# Nanobody designs against the S4 RNA-binding domain of Clostridioides difficile uS4

Target, the S4 RNA-binding domain of small ribosomal subunit protein uS4: RRLDNVVYRMGLASSRKEARQLVTHGHFTLNGNKVDIPSLIVKVGDVIEVKEKSRSSAKFKNLVEVN

Starting nanobody (VHH): QVQLQESGGGLVQAGGSLRLSCAASGTSSTVLTDGWYRQAPGKQREWVAGIDSGGILLYADFVKGRFTISRDNAKNTVFLQMNSLKPEDTAVYYCNRLVRSRGEEYKPWGKGTQVTVSS

The two are predicted to dock like this:
């Protein structure tokens, strides 16, 4: 699974383009290492961390409106 | 309709542990992701952790290995194990779930469970 698609599916970005930008801008680490390659394949057991600014974005608006 | 029920919150001393549960009911829907968020007084709600249908895990950087998200598919329940709790972890914790039903995607919220960490 591509890192940018995982980011999008988790709701951290409102579009695949935004998810790619978050990854290329260095918002993530994989197993403690900085990663900025959107096409990086993520495997079960990998530990991905996201920086604070990426956590509070537009996905929160969608959750409020649905609920 | 999908309904989510959080439980497991409470008062704990710093350094302590809590395990939050998010039980989903009414689901014959396809589950895409599960997530945990939190909101402290006077702050915006922030994403904490997520798990997708394939078992891929993501965490906010402030977690720093202290929290673990997991899922029991048989019980349709998602957990957040919180260890080494700090006073700044004090917040209402919410779970949500992205589901697809009859071609529609929606993301129900739970009511939240209070976590209070005393010094």

The site on the target combined a hydrophobic patch (Val6, Met10, Leu12), a strand running from Ile48 to Val50, and a loop from Val42 to Val44. The helical residues Arg9, Arg55, Phe60 and Leu63 also contributed. Residues are numbered sequentially along each chain, not by an antibody numbering scheme.

In the starting model, the nanobody's CDR2 lay over the patch and the loop, and the backbones of its Tyr59 and Asp61 hydrogen-bonded to the target strand. Framework residues Glu46, Trp47, Ala60, Asp61 and Phe62 gathered around target Arg55. Thr33 in CDR1 rested on target Arg9 and Met10, and Lys107 in CDR3 on target Leu63.

Every structure and outcome here was computed, and none was measured. Each design was made from, and compared with, the best one so far, called the template.

## 1. T33D+L58T

T33D+L58T ranked far worse than the starting nanobody, which remained the template. Thr33 had packed against target Arg9 and Met10, while Leu58 in CDR2 had covered target Val6, Met10 and Ile48. The edited nanobody could not be placed on the target with confidence, so there were no new contacts to interpret.

Both edits made the surface facing Met10 more polar. A charged aspartate beside that methionine, or a small hydroxyl-bearing threonine on the hydrophobic patch, could have been costly, but their effects could not be separated.

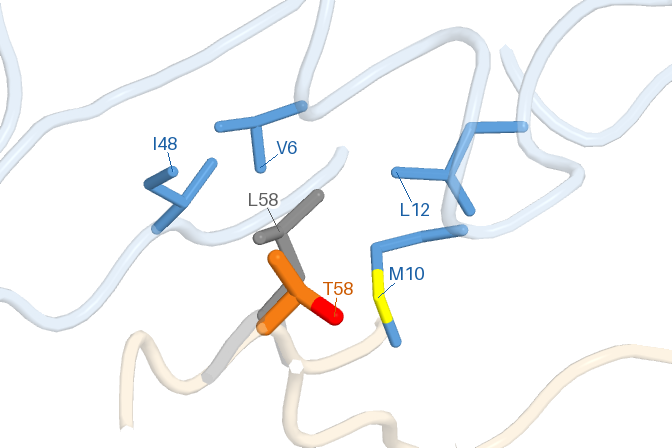
The L58T edit near target Val6, Met10, Leu12 and Ile48, with the old side chain in gray, the new one in orange and target residues in blue. The close-ups each come from a single predicted structure, whose polar contacts are dashed; the discussion ignores those that don't recur across predictions.

## 2. G54K

G54K scored about level with the template and was not kept. Gly54 in CDR2 had only grazed target Val44. The lysine brought its positive charge close to target Arg1, while binder Ile56 picked up packing on Arg1 and lost it on target Lys43 and Val44. Like charges repel, but two flexible side chains at the rim of an interface can often turn toward solvent, which may explain the tolerance.

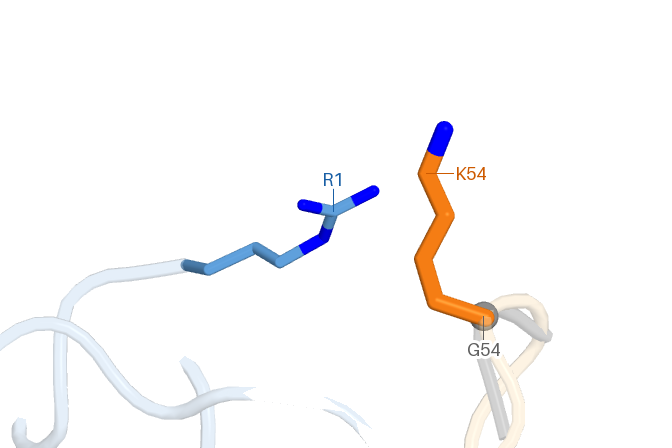
The G54K edit beside target Arg1.

## 3. Y59A

With Y59A, the ranking was essentially unchanged, and the template kept its tyrosine. Tyr59 in CDR2 had formed backbone hydrogen bonds with target Ile48 and Val50, and alanine made the same ones. Such bonds use main-chain atoms, so the aromatic ring was apparently dispensable. The salt bridge between binder Glu46 and target Arg55 disappeared without an evident penalty.

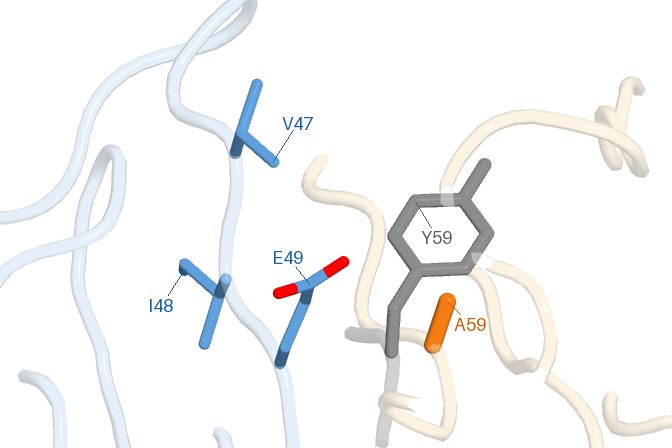
The Y59A edit alongside target Val47, Ile48 and Glu49.

## 4. D52L+L58I

D52L+L58I scored below the template and was dropped. In CDR2, Asp52 had packed on target Met10, and leucine extended that contact to Val6. Ile58 touched target Val6, Met10 and Ile48, just as Leu58 had.

Elsewhere, binder Leu57 gained a backbone hydrogen bond with target Ile48, and binder Glu105 formed a salt bridge with target Arg9. Binder Ile56, however, came away from target Lys43 and Val44. The pair may have shifted how CDR2 sat, but the contacts offered no clear explanation, and this design alone could not assign the decline to either edit.

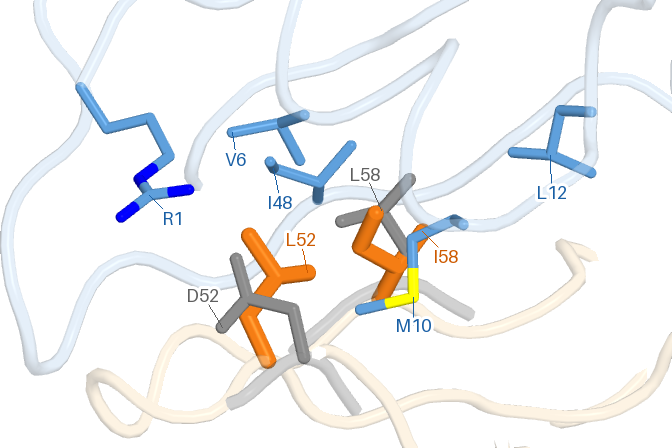
The D52L and L58I edits with target Arg1, Val6, Met10, Leu12 and Ile48.

## 5. G54F

G54F ranked neither better nor worse, so the template stood. Where glycine had barely reached target Val44, phenylalanine packed against target Arg1. An aromatic ring can lie favorably against arginine, yet this contact brought no clear advantage. Together with G54K, the result suggested that position 54 had room for large side chains and little influence on the interface.

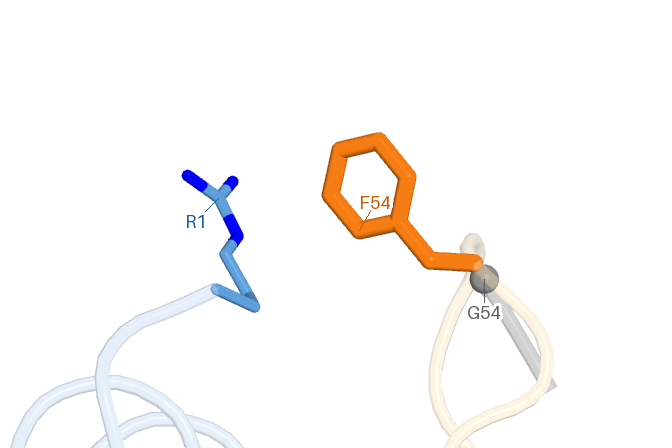
The G54F edit next to target Arg1.

## 6. K107Y

The design with K107Y scored on a par with the template and was set aside. Lys107 in CDR3 had packed on target Leu63, and tyrosine did likewise, while binder Leu57 gained a backbone hydrogen bond with target Ile48. Both the lysine's carbon chain and the tyrosine's ring offer nonpolar surface to a leucine, which may have made them interchangeable here.

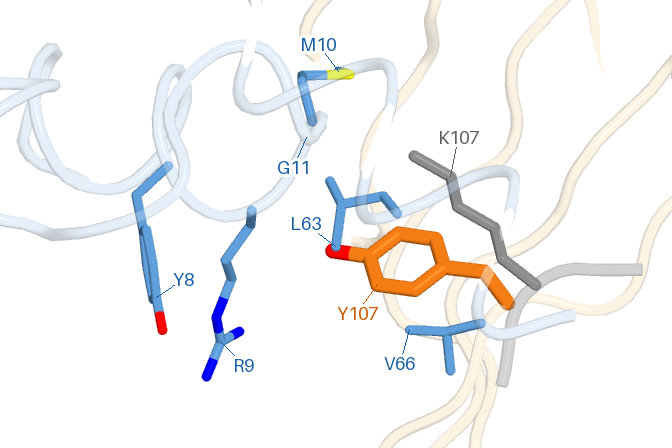
The K107Y edit with target Tyr8, Arg9, Met10, Gly11, Leu63 and Val66.

## 7. L57V+K107R

L57V+K107R ranked better and became the new template. At position 57 in CDR2, valine made only glancing contact with target Asp46 and Ile48, as leucine had. Arg107 kept the lysine's packing on target Leu63 and added a hydrogen bond to the backbone of target Arg9. Framework Trp47 also gained a hydrogen bond, to the backbone of target Met10.

Arginine's long side chain ends in a broad group of hydrogen-bond donors, well suited to exposed backbone carbonyls near the end of a helix. Valine favors an extended backbone and might have steadied CDR2. The visible changes pointed toward the arginine, but neither edit was tested alone.

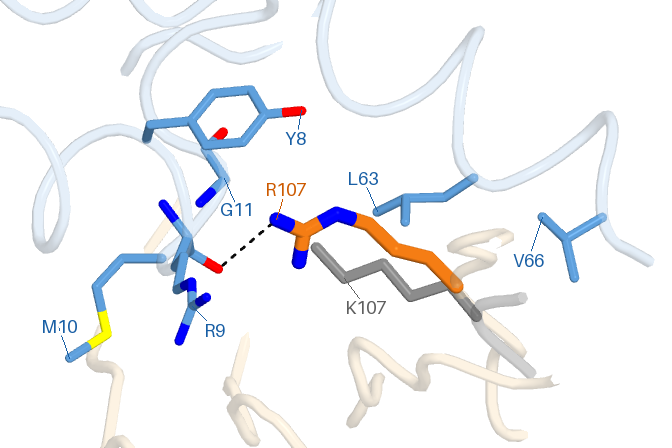
The K107R edit among target Tyr8, Arg9, Met10, Gly11, Leu63 and Val66.

## 8. T33Q

T33Q scored above the template and was carried forward. In the template, Thr33 had packed on target Arg9 and Met10 and hydrogen-bonded to the Arg9 backbone. Gln33 retained only the packing on Met10 in this model, so the contacts did not explain the gain. Glutamine is longer, uncharged and more flexible, and it may simply have fitted more comfortably against the methionine.

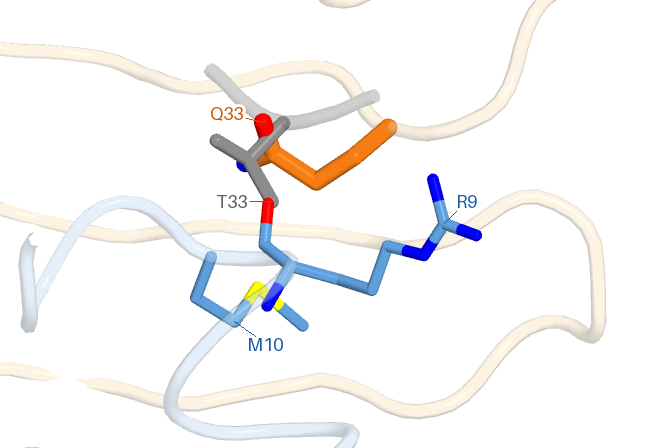
The T33Q edit facing target Arg9 and Met10.

## 9. V57Q+Y59I

V57Q+Y59I fell far below the template and was discarded. Val57 had just brushed target Met10, Asp46 and Ile48. Gln57 made backbone hydrogen bonds with target Asp46 and Ile48 and packed on target Val47, while Ile59 preserved the tyrosine's backbone bonds to target Ile48 and Val50.

The surroundings changed too. Binder Trp47 lost its hydrogen bond to target Met10, and binder Ile56 exchanged contact with target Val44 for Ile48. Binder Asp61 came up against target Glu49, placing two negative charges together. Closer strand pairing may therefore have come at the expense of the fit around it, though the responsible edit could not be identified.

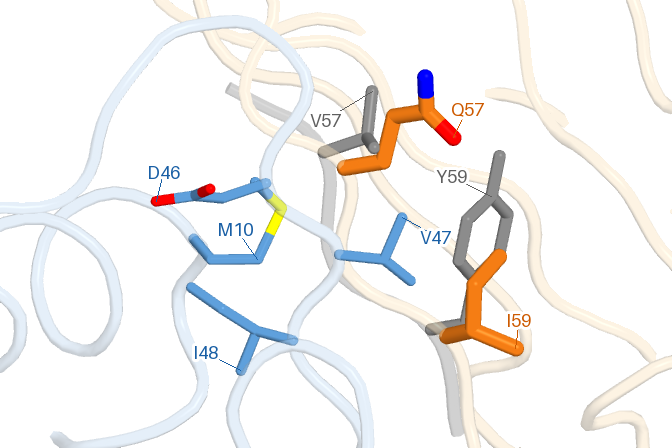
The V57Q and Y59I edits near target Met10, Asp46, Val47 and Ile48.

## 10. L58I

On its own, L58I ranked better than the template and replaced it. Leu58 had been packing on target Met10 and Ile48. Isoleucine kept those contacts and also reached target Val6, Leu12 and Val50.

The two side chains are the same size, but isoleucine branches closer to the backbone, a shape that suits strands and seemed to fit this hydrophobic patch. The result cast suspicion on D52L in design 4, although the template had changed in between.

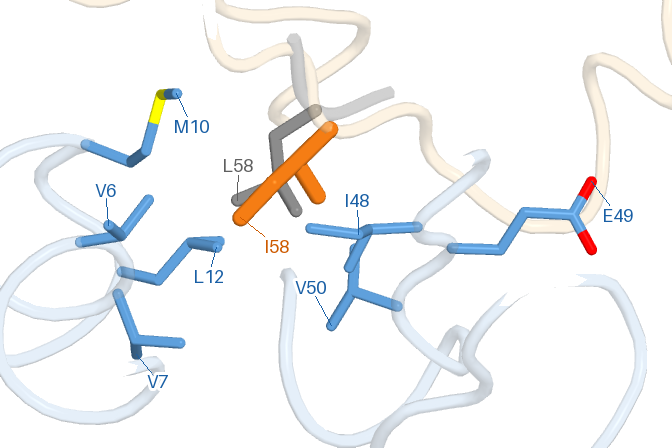
The L58I edit with target Val6, Val7, Met10, Leu12, Ile48, Glu49 and Val50.

## 11. S101Y

S101Y made no appreciable difference to the ranking and was not adopted. Neither serine nor tyrosine at this CDR3 position held a steady contact with the target. The added aromatic surface apparently had nothing to pack against.

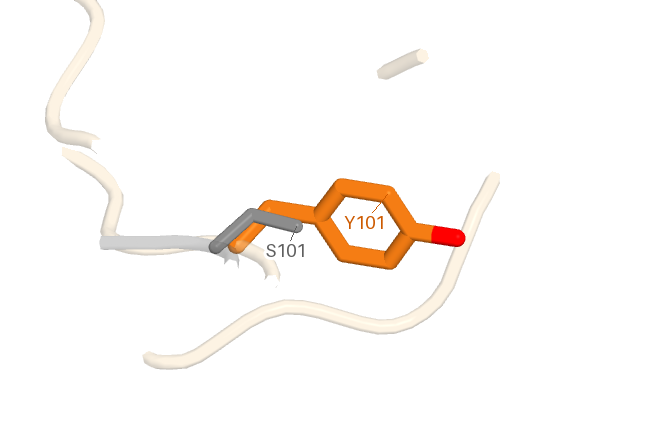
The S101Y edit, with no target residue close enough to be drawn.

## 12. D52Y

D52Y ranked far worse, leaving the template as it was. Asp52 had lightly touched target Val6 and Met10, whereas tyrosine packed on target Arg9. Binder Gln33, which contacted Arg9 in the current template, lost that packing, and binder Ile56 lost its contact with target Lys43.

The bulky ring may have crowded Gln33 and disturbed CDR2. Leucine at this position had also been part of a lower-ranked design, consistent with a preference for a small polar residue despite the hydrophobic surface nearby.

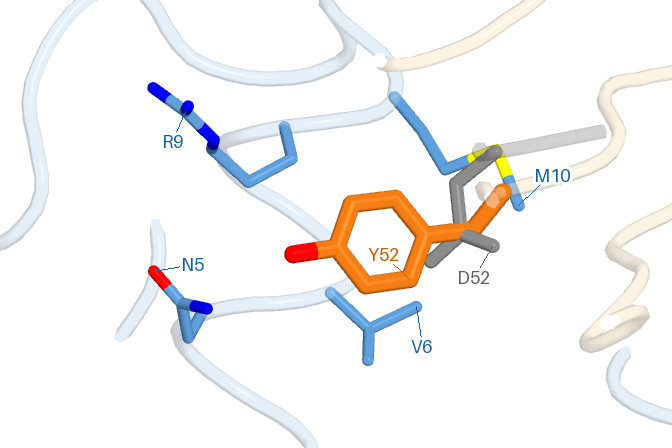
The D52Y edit near target Asn5, Val6, Arg9 and Met10.

## 13. V57N+Y59K

The V57N+Y59K design scored below the template and was not retained. Like valine, Asn57 only skimmed target Met10, Asp46 and Ile48. Binder Lys59 maintained the backbone hydrogen bonds with target Ile48 and Val50, and binder Ile58 gained a contact with target Val7.

Nothing in these contacts accounted for the decline. Both designs that replaced Val57 with a polar amide ranked worse, while alanine at position 59 had been tolerated. That hinted at a preference for a nonpolar residue at 57, but both designs had also changed 59.

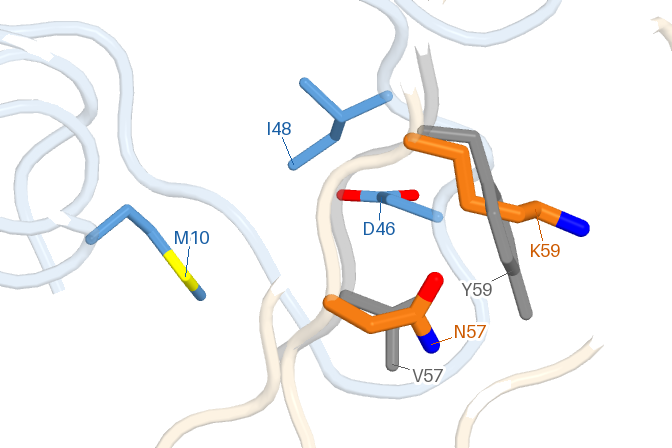
The V57N and Y59K edits beside target Met10, Asp46 and Ile48.

## 14. G55N

G55N left the ranking about where it was, and the glycine stayed. Gly55 in CDR2 had scarcely touched target Val44. Asparagine packed against it, and binder Asp52 settled onto target Met10. Asparagine can adopt many of the turn conformations that glycine favors, which may explain why it was accepted, but the extra packing brought no clear benefit.

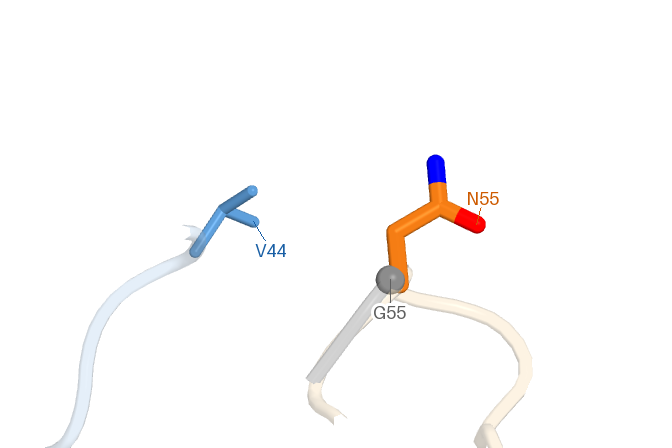
The G55N edit next to target Val44.

## 15. I58V

For I58V, the result was roughly a tie with the template, which kept isoleucine. The shorter valine still packed on target Met10 and Ile48 but no longer reached Val6, Leu12 or Val50. Meanwhile, binder Tyr37 gained packing on target Phe60, and binder Asp52 on target Met10.

These gains may have compensated. Alternatively, the nonpolar branching near the backbone that valine shares with isoleucine may have mattered more than reach across the patch.

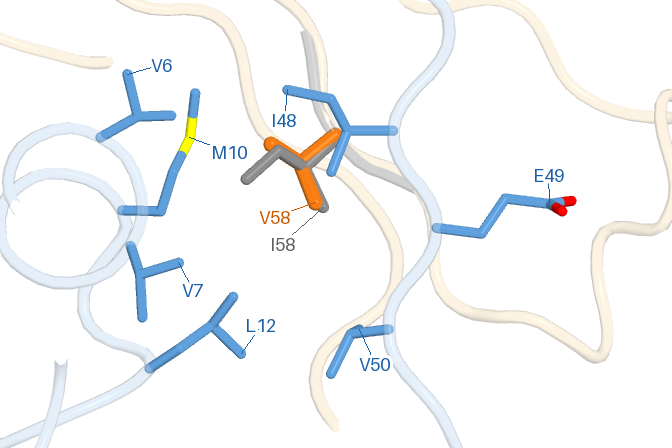
The I58V edit among target Val6, Val7, Met10, Leu12, Ile48, Glu49 and Val50.

## 16. R107Y

R107Y ranked worse than the template, so arginine was retained. Arg107 had hydrogen-bonded to the backbone of target Arg9. Tyrosine gave up that bond and packed on target Lys59 and Leu63, while binder Tyr37 gained contact with target Phe60.

Tyrosine had matched lysine on an earlier template but fell short of arginine here. Of the three, only arginine made the backbone hydrogen bond, which suggested that this bond was worth more than the extra packing.

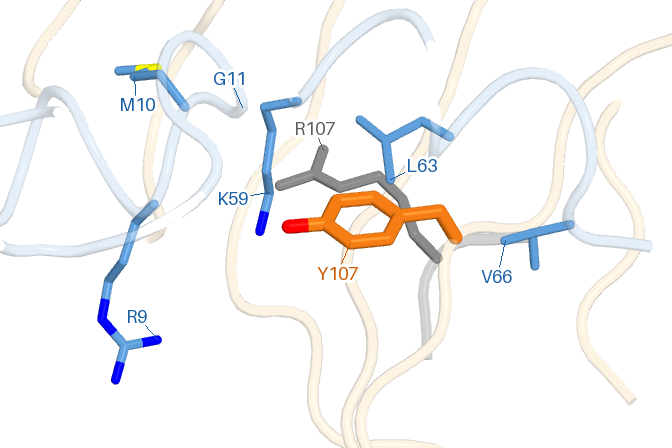
The R107Y edit with target Arg9, Met10, Gly11, Lys59, Leu63 and Val66.

## The final design

The best design overall was design 10, carrying T33Q+L57V+L58I+K107R. It ranked far better than the starting nanobody, and its interface was predicted with confidence.

Final sequence: QVQLQESGGGLVQAGGSLRLSCAASGTSSTVLQDGWYRQAPGKQREWVAGIDSGGIVIYADFVKGRFTISRDNAKNTVFLQMNSLKPEDTAVYYCNRLVRSRGEEYRPWGKGTQVTVSS

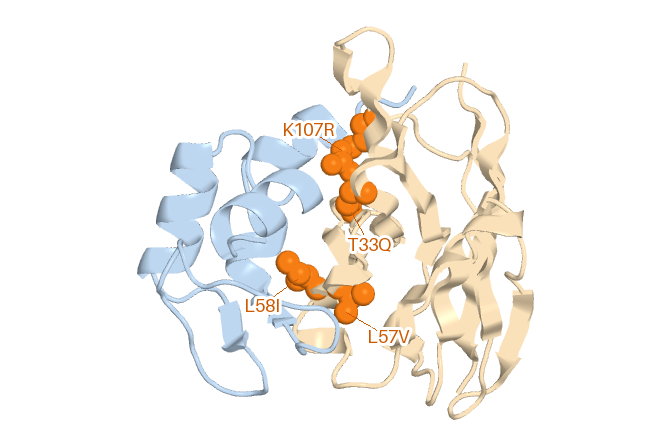
The final complex, with the target in pale blue, the nanobody in pale orange and the side chains that differ from the start as orange spheres.

## What the target wants from a binder

The predictions favored a nonpolar core over target Met10 and its neighbors. Binder position 58 did best with isoleucine, with valine about as good. Beside it, Trp47 packed on target Met10, Leu12 and Val50 and hydrogen-bonded to the Met10 backbone, while Ile56 covered target Val6 and Val42 to Val44. Binder residues 59 and 61 paired with the target strand through their backbones, and Glu46, Ala60 and Phe62 met target Arg55. Positions 46, 47, 56 and 60 to 62 were never edited, so their roles rested on the modelled contacts alone.

Around target Arg9, the predictions favored uncharged glutamine at binder position 33 and arginine at 107 to reach the target backbone. Binder Glu105 formed a salt bridge with Arg9 in the final model, although binder Arg100 placed a like charge nearby.

The models argued for keeping Asp52 and against a bulky ring there. They also disfavored Asp33 with Thr58, and polar amides at 57 combined with the tested changes at 59. Larger side chains at 54, 55 and 101 were tolerated but offered no predicted gain.